The target is a toxin from Methylococcaceae: MSLPDVALILSPQAEEDFTDILQYTLNTWSEAQTYAYRAILDKALLAIQQYPQIGQVRPELSAAHRLFPAGHHIIVYRVKDNTVYVSRILHERMDITRHI

The starting antibody Fv, with its heavy chain (HC) and light chain (LC) each numbered sequentially: VH: EVQLVESGAEVKKPGSSVKVSCKASGGTFRTSAFSWVRQAPGQGLEWMGRIIVTFDNTRYAQKFQGRVTITADESTSTAYMELSSLRSEDTAVYYCARGPTIVLLIGLHYWGQGTTVTVSS VL: QSALTQPASVSGSLGQSVTISCTGTSSDMGPGSYVSWYQQHPGKAPNLMIYDSNRASGVSNRFSGSKSGNTASLTISGLQAEDEADYYCSSNAISTPMVFGGGTKLTVL

Predicted starting complex, target first:
Amino acid sequence: MSLPDVALILSPQAEEDFTDILQYTLNTWSEAQTYAYRAILDKALLAIQQYPQIGQVRPELSAAHRLFPAGHHIIVYRVKDNTVYVSRILHERMDITRHI
Amino acid sequence: EVQLVESGAEVKKPGSSVKVSCKASGGTFRTSAFSWVRQAPGQGLEWMGRIIVTFDNTRYAQKFQGRVTITADESTSTAYMELSSLRSEDTAVYYCARGPTIVLLIGLHYWGQGTTVTVSS
Amino acid sequence: QSALTQPASVSGSLGQSVTISCTGTSSDMGPGSYVSWYQQHPGKAPNLMIYDSNRASGVSNRFSGSKSGNTASLTISGLQAEDEADYYCSSNAISTPMVFGGGTKLTVL
């Protein structure tokens, strides 16, 4: 695996979101489904790292925030100085404006 | 080709400090994470901490918190590890290793040759 | 002492298969954790073999990794003399520091 040109950094809250999603999946479903869902999240983060402009811009959220779907969740991120900052990973049914 | 070249062997007295350097070539230094891993004679690998260069973002193993400082100098493409208040049990080979960013959280893909630090009176 | 438990040694005959285990707590080895495996020959730096069940660049398909529950396994098939080395697992979650296993010496008979 080559090192990517764009850094991707999860905020402390996004790290917690990632962990909580997987723990919820494990408690509710199965180990197999949890690993499958982790793969969905990992693939989405990698896609954002490869194509930082891939997410939909949402002007009503503070400037430069973008949204990218991952399964039943939305990765909320911004791009600055050739670096992706992941702010949150929120369930698609959540009111994003209340959680960023 | 990605290469990591560490500074030379050191002999130190108890209570002193050591600063080991790790010169990186190949790849993109700014977007890299550098870890430090040590190995005492006849013992296993022990992760000490890492830095994500872009924002000087560090994380240390609890065992070394307060004694280790990891830094990076973009202008020289060099990462550093400083360990203070040395004791005889700090005698080890100190490796720098280059890993991916947080999303790639997986594996230390490139390793320096190791720096032997001997702490004796 | 290591956060992850590996057997101190394993052995196998040329051409056979061996499996090295790596076990930890659910906080160190749950599904949110990423496990890697390193090979180390005497006097050399460690070399990454497996990261989250993927083979590192240039690593033979004789090496494979898996994880179930709180146990990860490295399997080496078709053992060759050069496979004789120390093997270490490591684990980290996005929110936790990396930890290593205590290491396993593989002897090829």

None of these binders has been made or tested, so all structures and effects on binding are predictions.

What happens if we change S to G at position 95 of the LC, in CDR-L3?

Prediction: The edit is expected to help. Serine only grazes target E15 and T19, and glycine grazes just E15. No new contact explains the gain, though glycine may let the loop settle more comfortably. This variant becomes the parent, the design we edit and compare against.

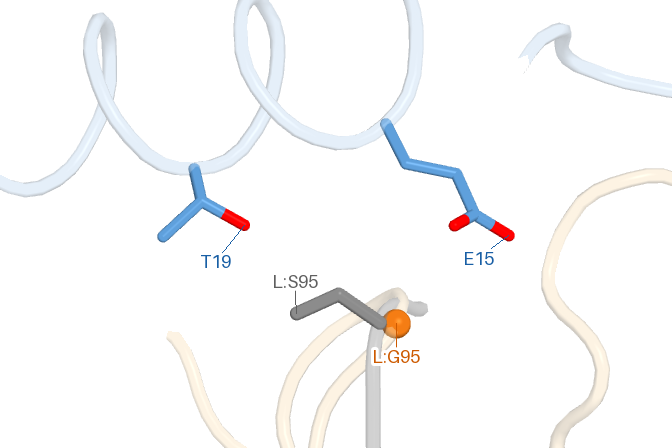
LC S to G at position 95 near target E15 and T19, with the old side chain gray, the new orange and target residues blue. These views use one predicted model apiece and draw its polar contacts as dashes; the text goes by what most predictions agree on, which may be fewer bonds.

How about two HC edits, T to F at position 31 and N to V at position 57?

Prediction: This pair is expected to hurt badly. In CDR-H1, threonine rests against target A7, I9 and T83, whereas phenylalanine meets D5 and N82. In CDR-H2, valine loses asparagine's light touch on target P12 and E15. The binder shifts, and HC F55 leaves target S11 and P12 for T83. The bulky new ring may force that move, but the edits are not separated.

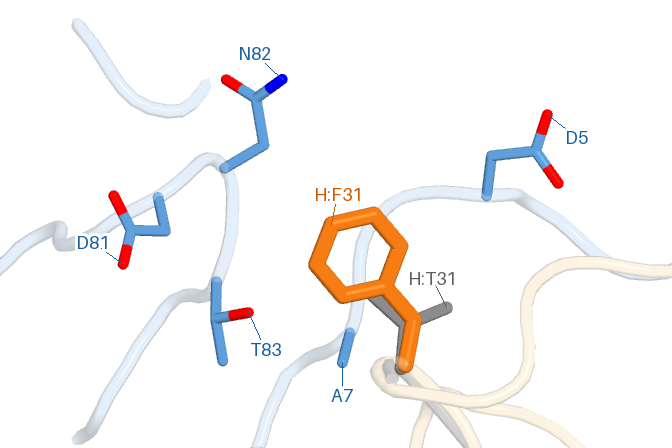
HC T to F at position 31 near target D5, A7, N82 and T83, with the old binder overlaid on the new pose.

In the HC's CDR-H3, what follows from T to N at position 101 with I to M at position 102?

Prediction: Little change is expected. Asparagine keeps the contact with target A7 and adds a hydrogen bond between its backbone and that of target L8. Methionine lies against target L46 and Q49, where isoleucine only brushes L8 and Q49. More contacts need not mean a better design, and the parent stays.

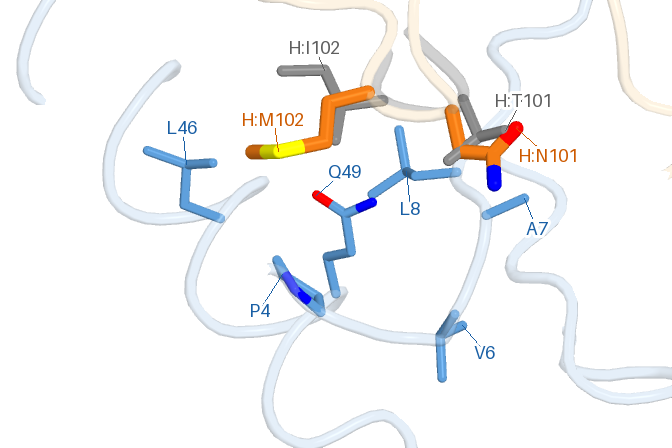
HC T to N at position 101 and I to M at position 102, with target A7, L8, L46 and Q49.

What if the HC takes T to V at position 31 and V to N at position 103?

Prediction: The variant is expected to neither help nor hurt. Of threonine's target partners, A7, I9 and T83, valine keeps T83. In CDR-H3, N103 skims target L8, D42 and L45, where V103 has no stable partner. Elsewhere, HC N57 gains target P12 while LC Y34 loses its packing against target D42, so small effects may cancel.

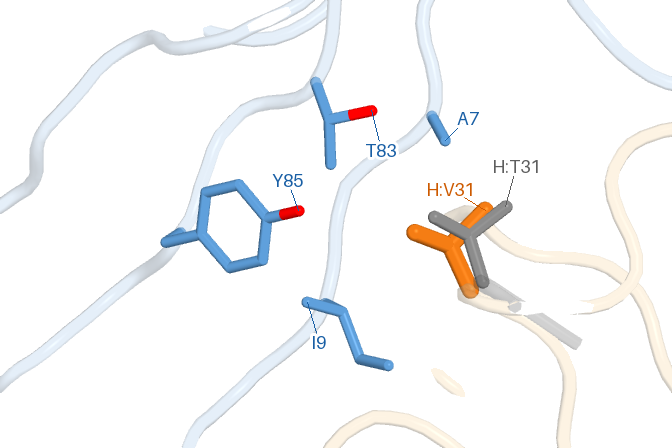
HC T to V at position 31 beside target A7, I9, T83 and Y85.

Now take L to D at HC position 104 and I to M at LC position 94. Which way does it go?

Prediction: Together they are expected to hurt. Neither residue at HC 104 holds a lasting target contact. Methionine keeps isoleucine's packing against target E15 and F18 and its backbone hydrogen bond to T19, and adds L10. The contacts do not explain the loss; aspartate's charge or methionine's flexibility could each carry a cost.

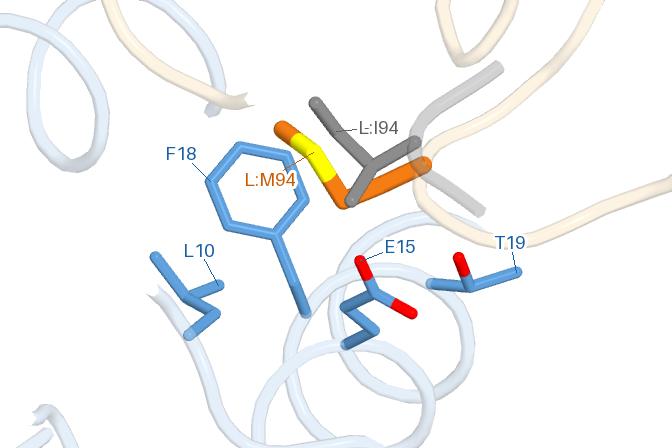
LC I to M at position 94 among target L10, E15, F18 and T19.

And I to T at LC position 94, by itself?

Prediction: This edit is also expected to hurt. Threonine still meets target E15 and F18, and the backbone bond to T19 survives. Being smaller and more polar, it probably covers the target's phenylalanine ring less well than isoleucine does.

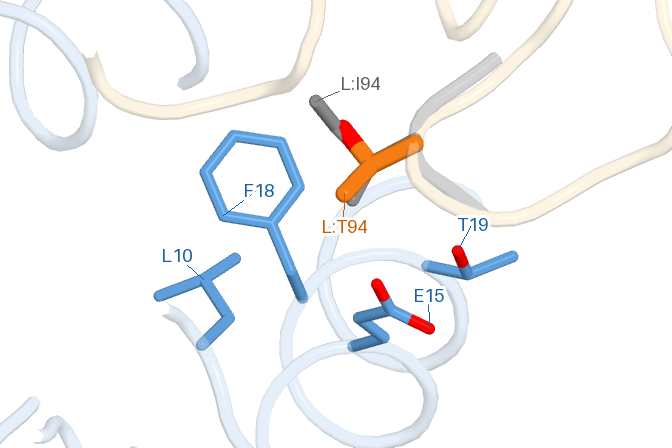
LC I to T at position 94, facing target L10, E15, F18 and T19.

What does T to V at HC position 31 do alone?

Prediction: It is expected to make little difference. Valine has threonine's shape with a methyl replacing the hydroxyl. Packing against target A7, I9 and T83 loosens to glancing contact with these and Y85, which suggests that close packing here contributes little.

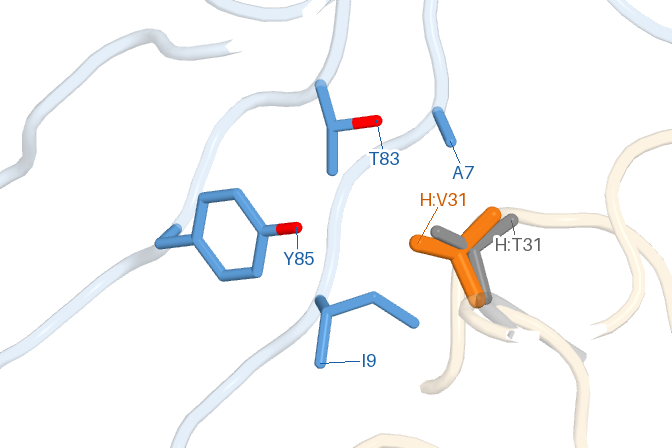
HC T to V at position 31, with target A7, I9, T83 and Y85.

What about a charge there, with T to E at HC position 31?

Prediction: Again, no real change is expected. Glutamate gives up target A7 and I9, keeps T83 and hydrogen bonds to Y85. The polar bond may offset the lost packing. The parent keeps threonine.

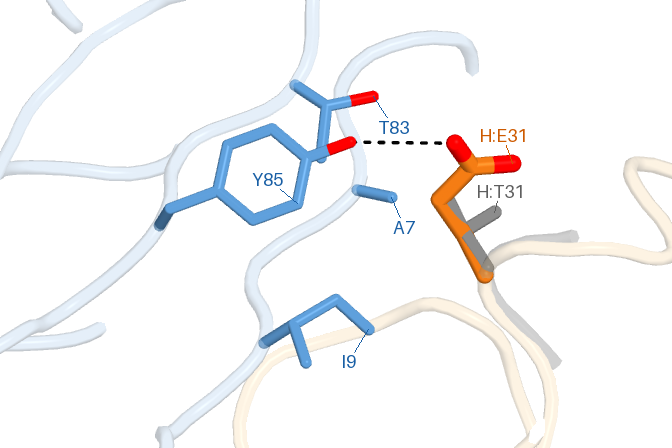
HC T to E at position 31 near target A7, I9, T83 and Y85.

How does T to Q at HC position 101 fare alongside R to F at LC position 55?

Prediction: Expected binding stays about level. Glutamine trades threonine's packing against target A7 for a faint touch on L8 and I9. LC 55, in CDR-L2, does not consistently reach the target as either residue, which may be why so different a side chain is tolerated.

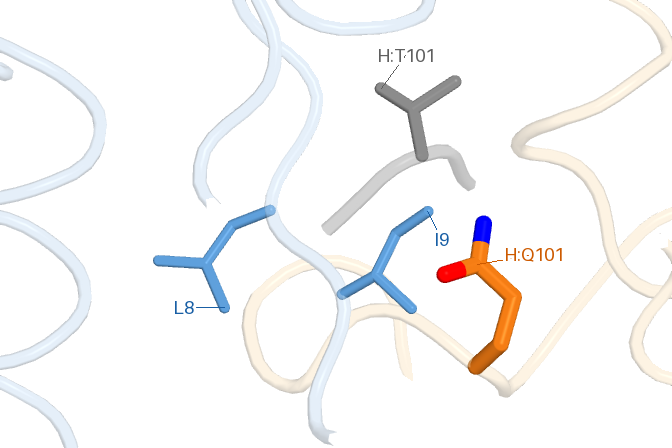
HC T to Q at position 101 near target L8 and I9, with the old binder overlaid on the new pose.

Consider I to L at position 52 and I to T at position 102, both in the HC. What do you expect?

Prediction: The combination is expected to help. In CDR-H2, leucine brushes target L10, P12 and E15 instead of I9 and E15. Threonine, like isoleucine, only skims target L8 and Q49. The gain may come through neighbours, since HC N57 now sits against target P12 and HC V103 against target L46. Neither edit can be credited alone, and both enter the parent.

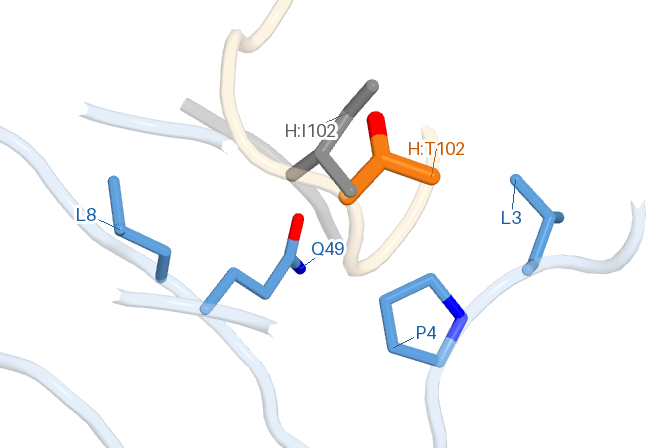
HC I to T at position 102, with target L3, P4, L8 and Q49.

Staying in the HC, what comes of F to Y at position 55 and L to P at position 104?

Prediction: These edits are expected to help as well. In CDR-H2, tyrosine keeps phenylalanine's contacts with target I9, S11 and P12 but releases L10, which HC L105 picks up. Proline, like leucine, just grazes target D42. It may stiffen CDR-H3 in a useful shape, though its share cannot be told from tyrosine's. Both are carried forward.

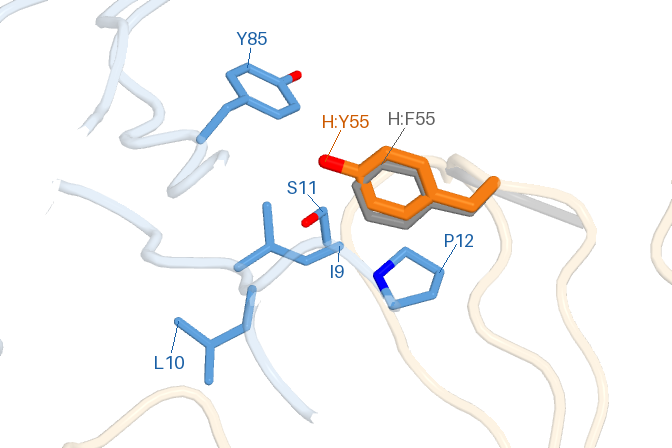
HC F to Y at position 55 beside target I9, L10, S11 and P12.

Over in the LC, what about P to R at position 31 with A to N at position 93?

Prediction: The expected effect is roughly neutral. In CDR-L1, proline lies against target L26, E31, T34 and Y35, with a backbone hydrogen bond to R38. Arginine keeps only L26 and hydrogen bonds to target Q23. Asparagine lightly touches target L22 as well as alanine's neighbour, T19. New backbone bonds, from HC T101 to target L8 and LC M29 to target Y35, may compensate for the losses. The parent stands.

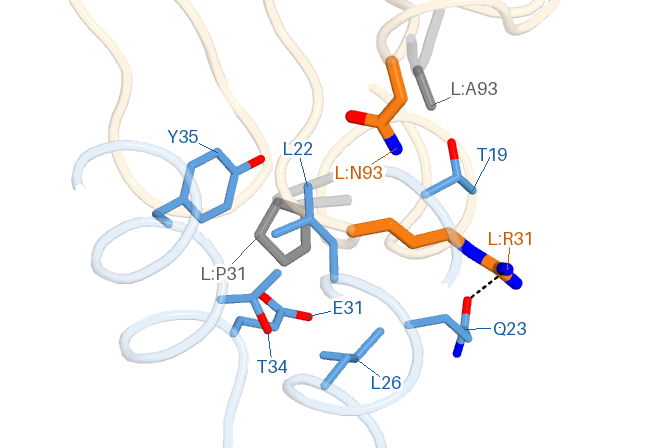
LC P to R at position 31 and A to N at position 93, with target T19, L22, Q23, L26 and Y35.

Suppose we make L to I at HC position 105 and S to T at LC position 33. What then?

Prediction: The variant is expected to bind much like the parent. Isoleucine keeps leucine's contact with target L8 but loses L10, while HC T101 gains contacts with target A7 and L8. LC 33 hydrogen bonds to target R38 through its backbone, which serine and threonine supply alike.

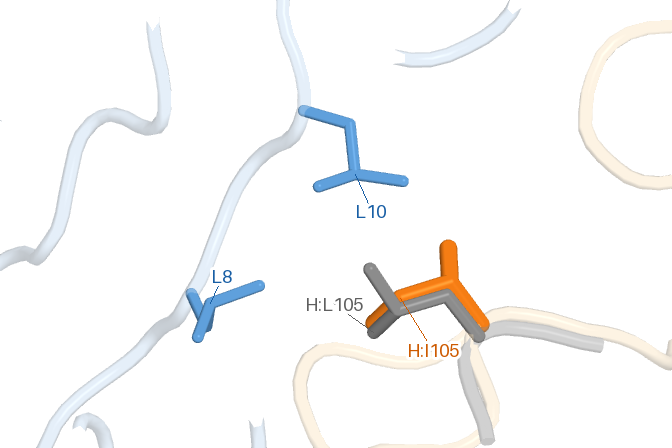
HC L to I at position 105 next to target L8 and L10.

What is the effect of adjacent LC edits, G to T at position 30 and P to Y at position 31?

Prediction: They are expected to hurt. Threonine loses glycine's slight contact with target Y35. Tyrosine retains target E31, T34 and Y35, but loses L26 and the backbone bond to R38. Arginine at LC 31 also loses that bond in a neutral variant, so the bond alone is an unlikely explanation. Replacing glycine and proline together may distort the loop.

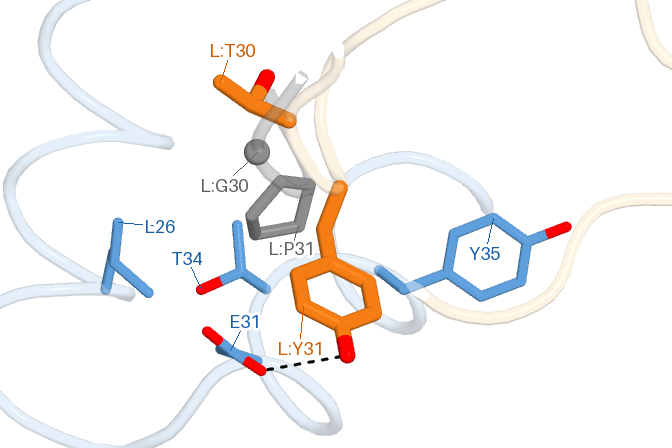
LC G to T at position 30 and P to Y at position 31, with target L26, E31, T34 and Y35.

Where do L to A at HC position 105 and I to G at LC position 94 lead?

Prediction: This variant is expected to hurt binding greatly. Alanine falls short of leucine's target partners, L8 and L10. Glycine loses the packing against target E15 and F18 and the backbone bond to T19, merely grazing E15 and T19. Lost hydrophobic cover is the likely cause, though each edit's share is unknown.

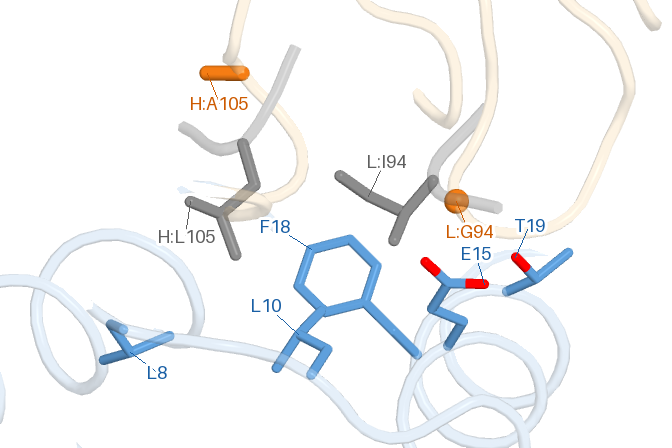
HC L to A at position 105 and LC I to G at position 94, with target L8, L10, E15, F18 and T19.

The best design overall carries LC S to G at position 95 and, in the HC, I to L at position 52, F to Y at position 55, I to T at position 102 and L to P at position 104. It is predicted to bind far better than the start, with a confidently modelled interface.

Its sequence: VH: EVQLVESGAEVKKPGSSVKVSCKASGGTFRTSAFSWVRQAPGQGLEWMGRILVTYDNTRYAQKFQGRVTITADESTSTAYMELSSLRSEDTAVYYCARGPTTVPLIGLHYWGQGTTVTVSS VL: QSALTQPASVSGSLGQSVTISCTGTSSDMGPGSYVSWYQQHPGKAPNLMIYDSNRASGVSNRFSGSKSGNTASLTISGLQAEDEADYYCSSNAIGTPMVFGGGTKLTVL

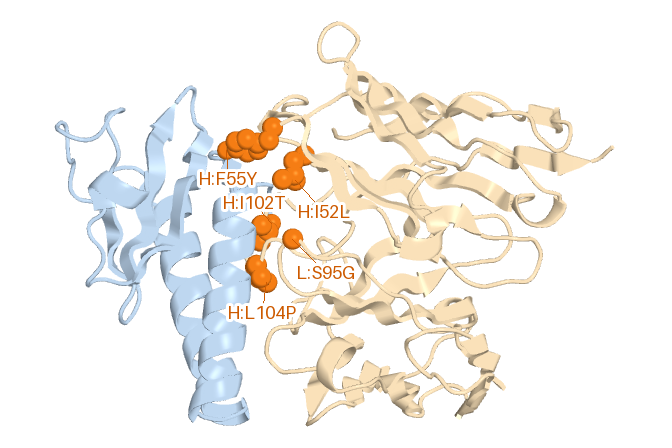
The final complex, with the target pale blue, the binder pale orange and side chains that differ from the start as orange spheres.

So what does this target want from a binder? The predictions favor sizeable aliphatic side chains over its hydrophobic patches: HC L105 on target L8 and L10, HC V103 on target L45 and L46, and LC I94 on target F18. They also favor an aromatic ring at HC 55 over target I9, S11 and P12, and keeping LC G30 and P31 beside target Y35. Polar contacts complete the modelled interface: HC R50 forms a salt bridge with target E15, LC D52 forms another with target R38, and LC Y34 hydrogen bonds to target D42.

The predicted gains mostly involve positions with little direct contact: glycine at LC 95 and, within paired edits, leucine at HC 52, threonine at HC 102 and proline at HC 104. HC 31 tolerates valine or glutamate, and HC 101 asparagine or glutamine. The predictions argue against a small or polar residue at LC 94 and, on the weaker evidence of paired edits, against methionine there, a bulky ring at HC 31, an acid at HC 104 or a short side chain at HC 105.